Researcher: The target is an acyl carrier protein from Streptosporangiales.

Target sequence: MSDKEIFEELRSIYAHLLAVDPATLTMDTDLRRDLEVDSLDLAEVARAAEERFGCSLDFDLAIRLRTVADAVALVRAAADRDLPVRAG

Starting minibinder: SIEAYERFVERFFREYWEDLKEGARRIIEQMGMPEQDPEELVEEVKSDEEFRRKVVERLHERGRDEEDAAVIVYAAVLYKVHDMLEERKRQ

Computed backbone of the complex, before any changes:
């Protein structure tokens, strides 16, 4: 999947689970400061992303994310790793 | 029932204790804080009654099955550990 496709899927997940207007979400949106979410919200979004993309996210890296762009990069790396190595 | 989720959370910390300590250890390493004790951090989260109550309430509200609940609580504990380490870093 391209970064643009990953962004659009993540935007949909964030809008649905966090009840935010998807039009306000950009690659520069700060996941903690701009969205006013707590640790449980972040955990739920991370789980939803794993289910949507069929990948396994490294939570010690996910915890350090600041922006949506960072999340796109993490998902892309996880999806690439899962596809070539864990093709099964 | 809320009581079922309370029992699940107690069982969760027991069953995933080693995994939680390993996750906390990795966060400590990432943040360059090798003096921190992963077991102490996880124990502090386990003992945080406000955190546990919020977790139980959210799981009950969402109606999560135990498999999904375990994934969510694991991540929530590690996000909390990260927050605690950030606070200690500023002190």
């Amino acid at each position: 999947m391209s970064d643009k496709e990953i962004f659009e899927e993540l935007r949909s997940i964030y809008a649905h689970l966090l009840a935010v207007d998807p039009a306000t979400l950009t690659m520069d949106t700060d996941l903690r400061r701009d969205l006013e979410v707590d640790s449980l919200d972040l955990a739920e979004v991370a789980r939803a992303a794993e289910e949507r993309f069929g990948c396994s996210l490294d939570f010690d890296l996910a915890i350090r994310l600041r922006t949506v762009a960072d999340a796109v990069a993490l998902v892309r790396a996880a999806a690439d790793r899962d596809l070539p190595v864990r093709a099964g | 029932s809320i009581e079922a989720y309370e029992r699940f959370v107690e069982r969760f910390f027991r069953e995933y204790w080693e995994d939680l300590k390993e996750g906390a250890r990795r966060i400590i390493e990432q943040m360059g804080m090798p003096e921190q004790d992963p077991e102490e951090l996880v124990e502090e989260v386990k003992s945080d009654e406000e955190f546990r109550r919020k977790v139980v309430e959210r799981l009950h509200e969402r109606g999560r099955d135990e498999e999904d609940a375990a994934v969510i609580v694991y991540a929530a504990v590690l996000y909390k550990v990260h927050d605690m380490l950030e606070e200690r870093k500023r002190q």

Modeller: Every structure and effect on binding here comes from computation, not experiment.

Researcher: What happens to predicted binding if the binder gets tyrosine in place of Arg64 and glutamate in place of His82?

Modeller: It improves, and this design becomes the parent sequence. In a binder loop, Tyr64 trades arginine's salt bridge to the target's Glu44 for a hydrogen bond and packing. On helix 4, Glu82 still touches the target's Ile63 and adds a salt bridge to its Arg32. Either replacement could be responsible.

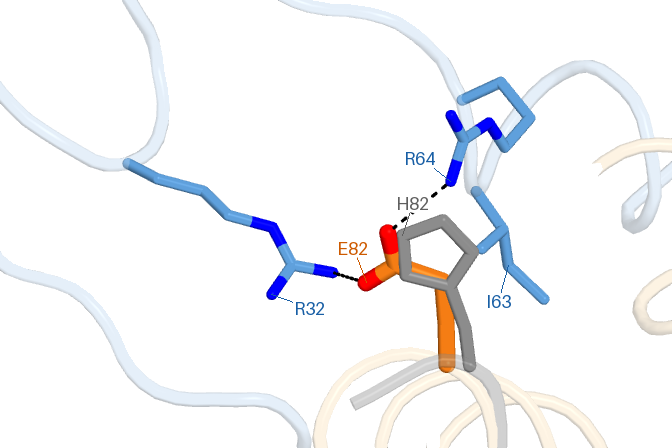
Glutamate (orange) in place of the binder's His82 (gray), with target residues Arg32, Ile63 and Arg64 in blue. Throughout, dashed lines are the polar contacts of just the one model drawn; the text follows the consensus of the predictions, so the two can differ.

Researcher: Good or bad for binding: glutamate in place of Ile27 and tryptophan in place of Ala76?

Modeller: Very bad, by prediction. Ile27, on binder helix 1, lies against the target's Ile63, and Ala76, on helix 4, against its Leu40. This design cannot be placed reliably, so I can only infer that charge suits the first spot poorly, or bulk the second.

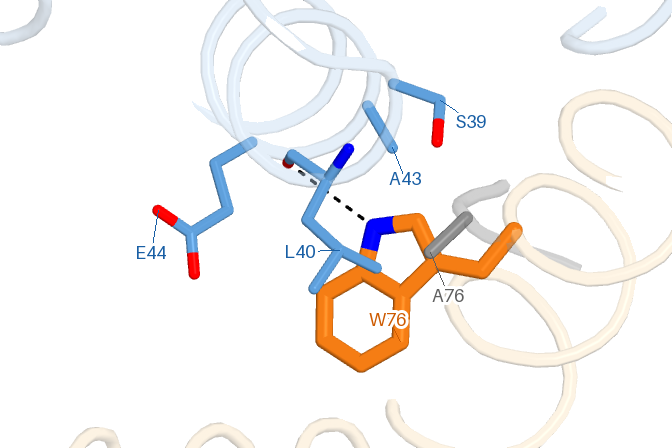
Tryptophan in place of Ala76, with the target's Ser39, Leu40, Ala43 and Glu44.

Researcher: What does glutamate in place of Ile27, with glutamine in place of Arg58, do to the strength of the complex?

Modeller: It is predicted to weaken it greatly, leaving the binder's position uncertain. Arg58, on binder helix 3, normally forms salt bridges with the target's Asp41 and Glu44. Removing that charge could hurt, as could putting an acid beside the target's nonpolar Ile63.

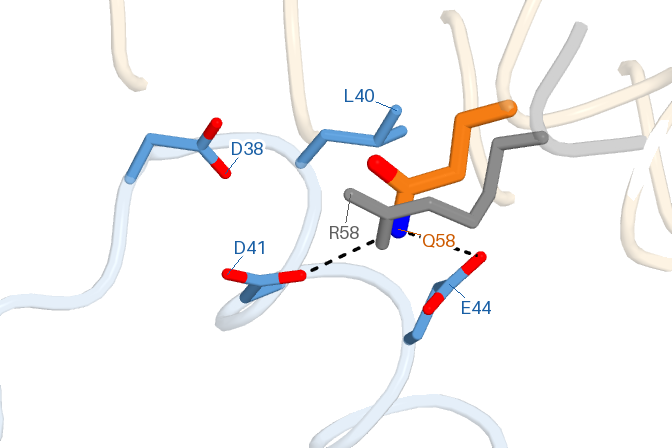
Glutamine in place of Arg58, with the target's Asp38, Leu40, Asp41 and Glu44.

Researcher: Tighter or looser binding with leucine in place of Lys80?

Modeller: Much looser in the prediction, with no dependable arrangement of the two chains. Lys80, on binder helix 4, only grazes the target's Ser39, so its contacts don't explain the loss.

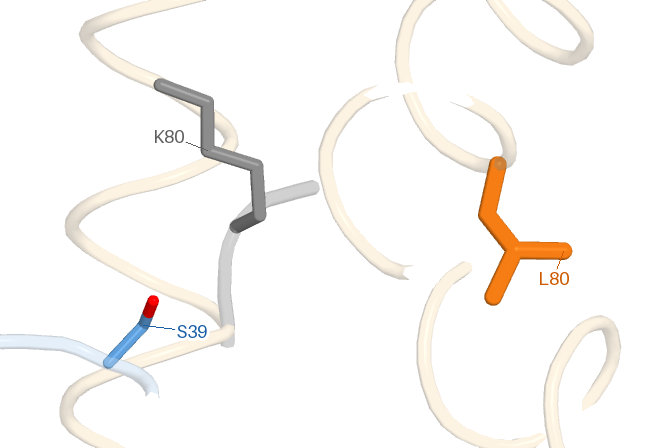
Leucine in place of Lys80, overlaid on the parent's pose, with the target's Ser39.

Researcher: I need a binder at least as good as the parent sequence. Does arginine in place of Gln30 clear that bar?

Modeller: Yes, it roughly matches it in predicted binding, but the parent sequence stays. Gln30, on binder helix 1, rests against the target's Asp60. Arginine adds a salt bridge and a hydrogen bond to that residue and reaches the target's Arg64, without evident benefit.

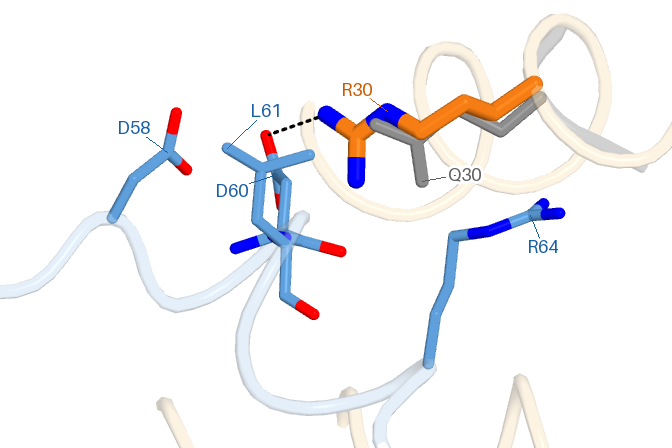
Arginine in place of Gln30, with the target's Asp58, Asp60, Leu61 and Arg64.

Researcher: What happens to binding if we go with glutamine in place of Ala76 and histidine in place of Lys80?

Modeller: It is expected to get far weaker, and no trustworthy complex emerges. Glutamine may be too long or polar for alanine's spot against the target's Leu40, though losing the binder's Lys80 could also be to blame.

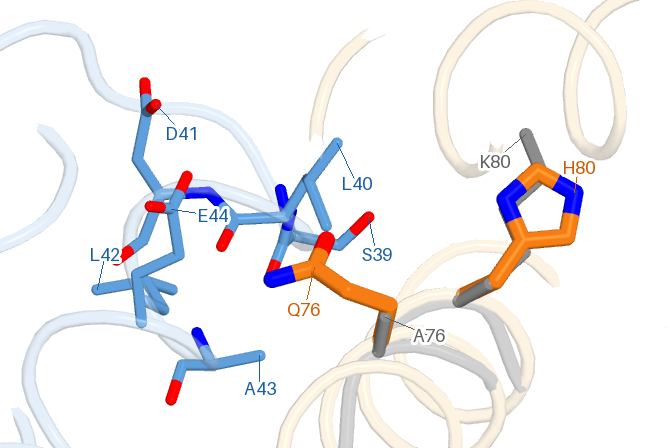
Glutamine and histidine in place of Ala76 and Lys80, overlaid on the parent's pose, with target residues Ser39 through Glu44.

Researcher: Good or bad for binding: methionine in place of both Arg58 and Ala76?

Modeller: Very bad, as modelled, and the new contacts are unclear. Methionine could suit the target's Leu40 chemically, but it cannot reproduce arginine's salt bridges, and it needs much more room than alanine.

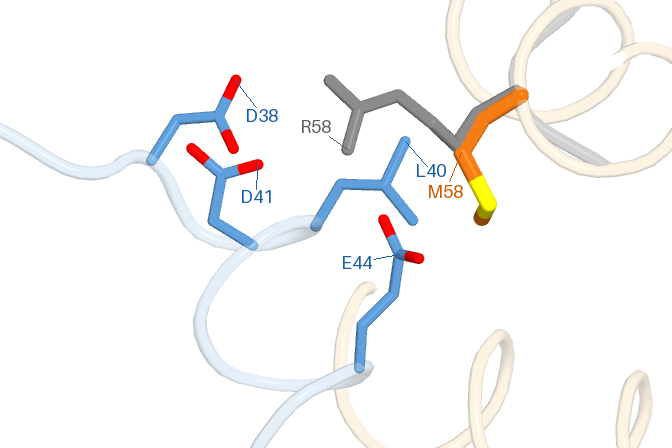
Methionine in place of Arg58, overlaid on the parent's pose, with the target's Asp38, Leu40, Asp41 and Glu44.

Researcher: What does threonine in place of Asp68 do to the strength of the complex?

Modeller: It strengthens the predicted complex and joins the parent sequence. Asp68, on binder helix 4, pairs with the target's Arg47 but also sits near its negatively charged Glu51. Neutral threonine only brushes Arg47, so relief from repulsion plausibly outweighs the lost salt bridge.

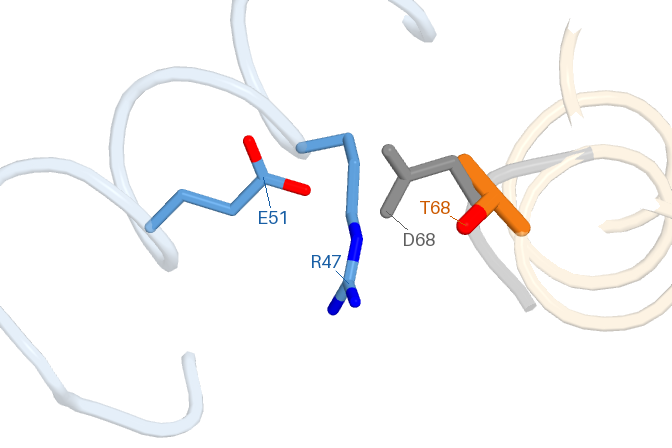
Threonine in place of Asp68, with the target's Arg47 and Glu51.

Researcher: Tighter or looser binding with just glutamine in place of Arg58?

Modeller: Far looser, by prediction. Glutamine still lies against the target's Leu40 and Glu44, but the salt bridges to Asp41 and Glu44 become hydrogen bonds. Since the partners stay the same, this acidic patch seems to need the positive charge itself.

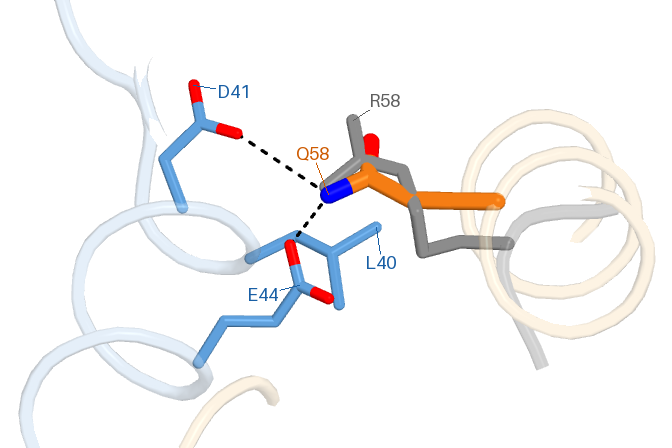
Glutamine in place of Arg58, with the target's Leu40, Asp41 and Glu44.

Researcher: Does a design with tyrosine in place of Arg58 and phenylalanine in place of Ala75 at least match the parent sequence?

Modeller: No, its predicted binding falls far short, with no convincing fit. Tyrosine gives up the charge at position 58. On binder helix 4, Ala75 nestles against the target's Ala43 and Phe59, where a ring may be too large.

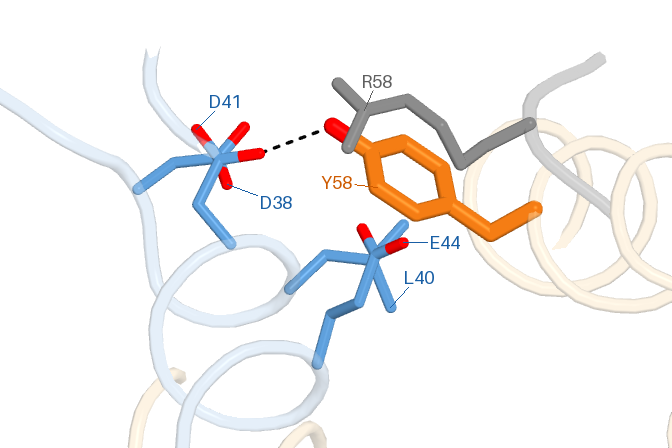
Tyrosine in place of Arg58, with the target's Asp38, Leu40, Asp41 and Glu44.

Researcher: What happens to binding if we go with lysine in place of Ile72?

Modeller: Computed binding gets much weaker, and the binder has no clear position. Ile72, on helix 4, packs against the target's Glu44 and Arg47. Both have nonpolar stems that isoleucine probably covers well, whereas lysine would bring like charge near Arg47.

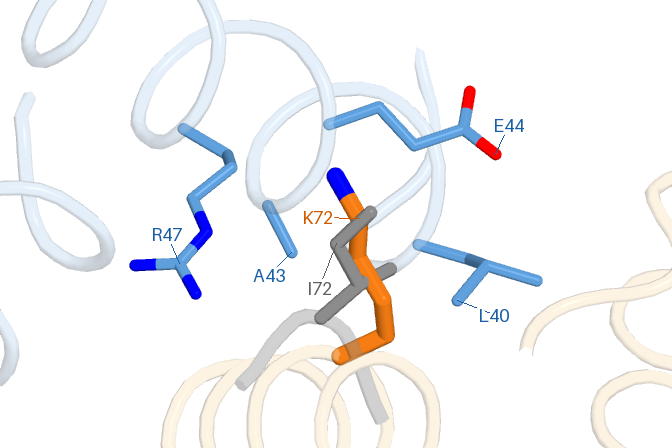
Lysine in place of Ile72, with the target's Leu40, Ala43, Glu44 and Arg47.

Researcher: Good or bad for binding: serine in place of Tyr79?

Modeller: Bad, the prediction says. Tyr79, on binder helix 4, spans the target's Ser39, Leu42, Ala43 and Ile63 and hydrogen-bonds to the backbone of its Ala62. Serine makes hydrogen bonds to the target's Arg32 and Ser39 but loses Leu42, Ala43 and Ala62. The new bonds apparently cannot make up for the ring.

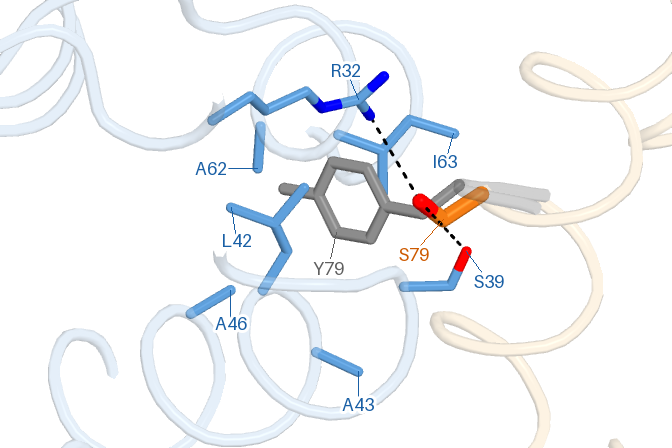
Serine in place of Tyr79, with target residues including Arg32, Ser39, Leu42, Ala43, Ala62 and Ile63.

Researcher: What does lysine in place of Gln30 do to the strength of the complex?

Modeller: Nothing notable is predicted, so Gln30 stays. A hydrogen bond to the backbone of the target's Asp60 gives way to simple packing. The binder's Glu82 also loses its salt bridges to the target's Arg32 and Arg64, which suggests they contribute little.

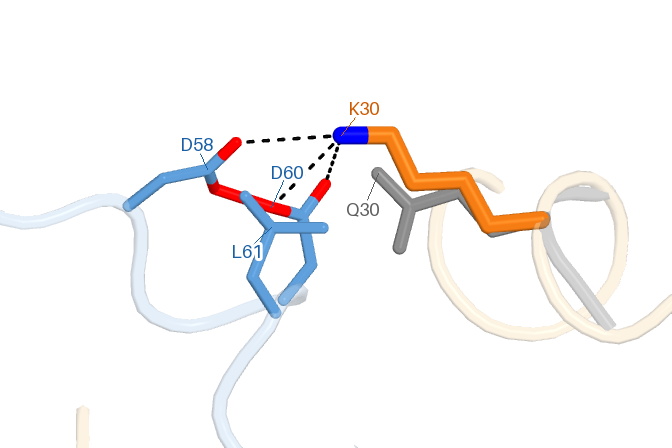
Lysine in place of Gln30, with the parent overlaid on the new pose beside the target's Asp58, Asp60 and Leu61.

Researcher: Tighter or looser binding with leucine in place of Ala76?

Modeller: Much looser, as computed, and the geometry is unreliable. Alanine touches the target's Leu40, and leucine is also nonpolar, so size is the likely problem. That fits the designs carrying tryptophan, glutamine or methionine here.

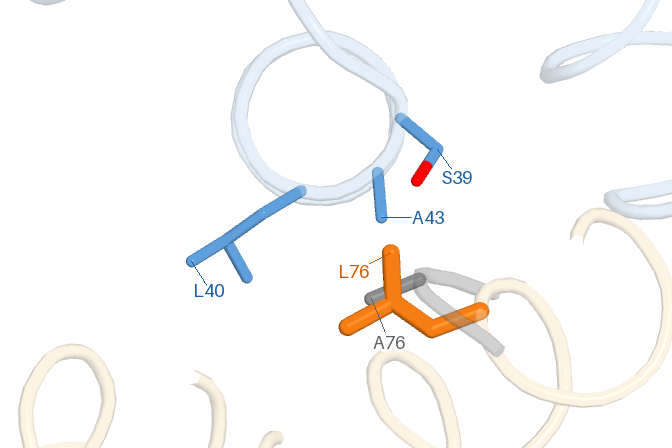
Leucine in place of Ala76, with the target's Ser39, Leu40 and Ala43.

Researcher: I need something no worse than the parent sequence. Does histidine in place of Glu82 clear that bar?

Modeller: Yes, it surpasses it in predicted binding and is carried forward. Restoring histidine keeps the contact with the target's Ile63 and drops the salt bridges to its Arg32 and Arg64. The gain may arise elsewhere: the binder's Arg62 now hydrogen-bonds to the target's Leu17 backbone, and Ile72 reaches the target's Ala43. This hints that Tyr64 drove the first design's improvement.

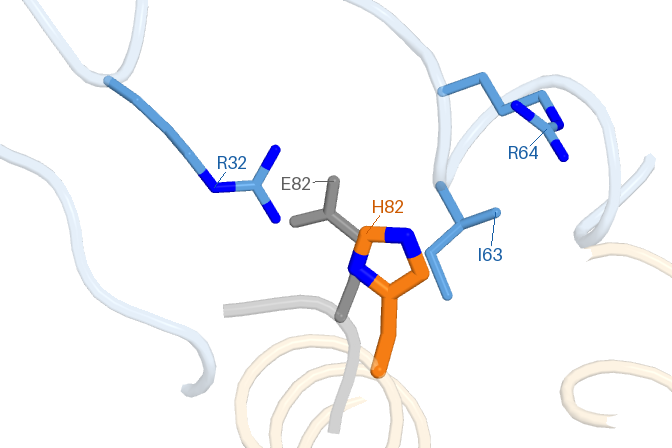
Histidine in place of Glu82, with the target's Arg32, Ile63 and Arg64.

Researcher: What happens to binding if we go with glycine in place of Arg58 and isoleucine in place of Lys80?

Modeller: It is predicted to get far weaker, with no settled placement. Glycine removes the side chain that pairs with the target's Asp41 and Glu44 and may loosen helix 3. Isoleucine's share of the loss cannot be separated out.

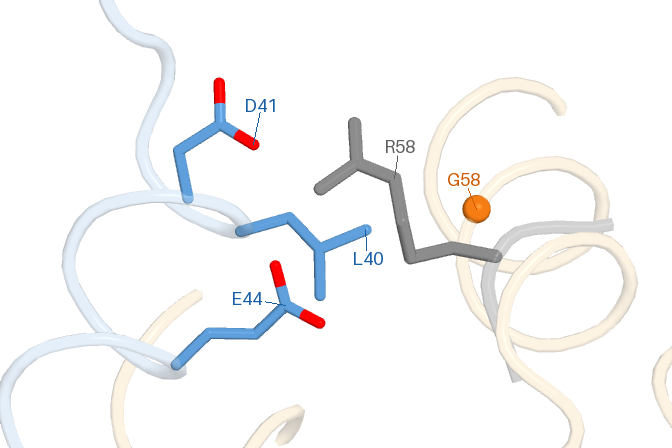
Glycine in place of Arg58, with the target's Leu40, Asp41 and Glu44.

Researcher: Good or bad for binding: glycine in place of Gln30?

Modeller: Neither, by prediction, and the parent sequence is unchanged. Glycine loses the contact with the target's Asp60 and hardly reaches its Arg64. With arginine and lysine also neutral in effect, this side chain seems to matter little.

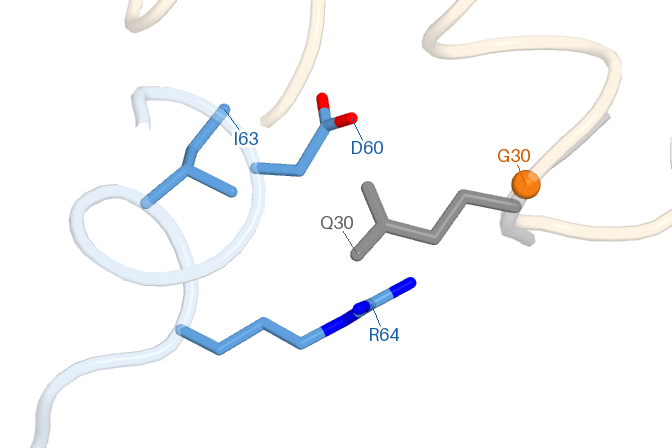
Glycine in place of Gln30, with the target's Asp60, Ile63 and Arg64.

Researcher: What do phenylalanine in place of Tyr74 and glycine in place of Ala75 do to the strength of the complex?

Modeller: They strengthen the modelled complex, and both enter the parent sequence. On binder helix 4, neither ring at position 74 keeps steady contact with the target, and Gly75 only skims the target's Ala43, which alanine packed against. The contacts don't explain the gain, and neither replacement can be credited alone.

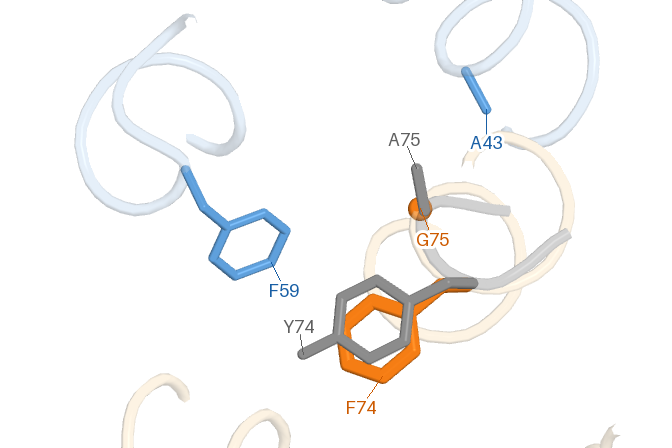
Phenylalanine and glycine in place of Tyr74 and Ala75, with the target's Ala43 and Phe59.

Researcher: Tighter or looser binding with isoleucine in place of His82?

Modeller: Far looser in the prediction. Isoleucine touches the target's Ile63 as histidine does, but the binder's Tyr79 loses that same partner, and its Ile72 loses the target's Ala43. The branched side chain may shift how helix 4 sits.

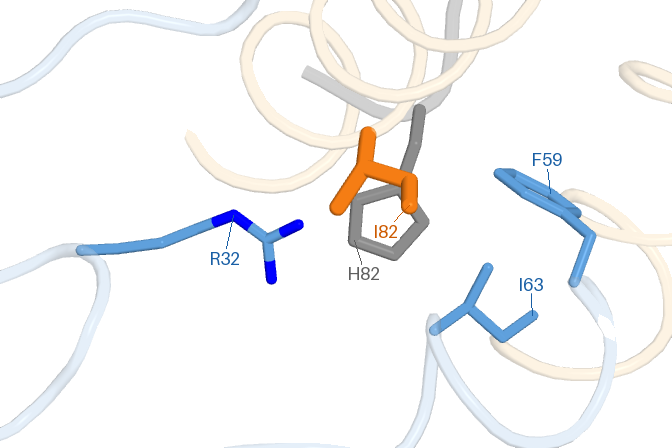
Isoleucine in place of His82, with the target's Arg32, Phe59 and Ile63.

Researcher: Which design is best overall?

Modeller: The one carrying Tyr64, Thr68, Phe74 and Gly75, with His82 restored. It is predicted to bind far better than the start, with a confidently modelled interface.

Its sequence: SIEAYERFVERFFREYWEDLKEGARRIIEQMGMPEQDPEELVEEVKSDEEFRRKVVERLHERGYDEETAAVIVFGAVLYKVHDMLEERKRQ

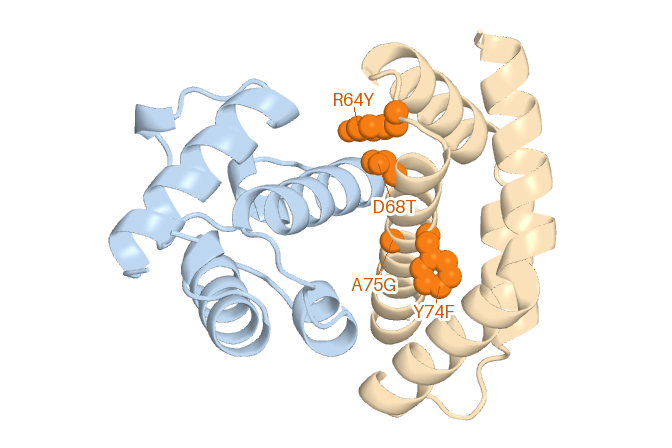
The final complex, with the target pale blue, the binder pale orange and side chains that differ from the start as orange spheres.

Researcher: So what does this target want from a binder?

Modeller: The predictions favor arginine at binder position 58, facing the target's Asp41 and Glu44, and a close-fitting helix 4. That means nonpolar Ile72 against the target's Glu44 and Arg47, small Ala76 against its Leu40, and aromatic Tyr79 across its Leu42, Ala43 and Ile63. In the binder, they also favor neutral threonine over aspartate at 68, histidine over glutamate or isoleucine at 82, and keeping Lys80. Tyr64, Phe74 and Gly75 are supported only by paired replacements, while position 30 is tolerant. They argue against removing the charge at 58, adding one at 72, enlarging 76 or shrinking 79, and against assuming that an extra salt bridge will help.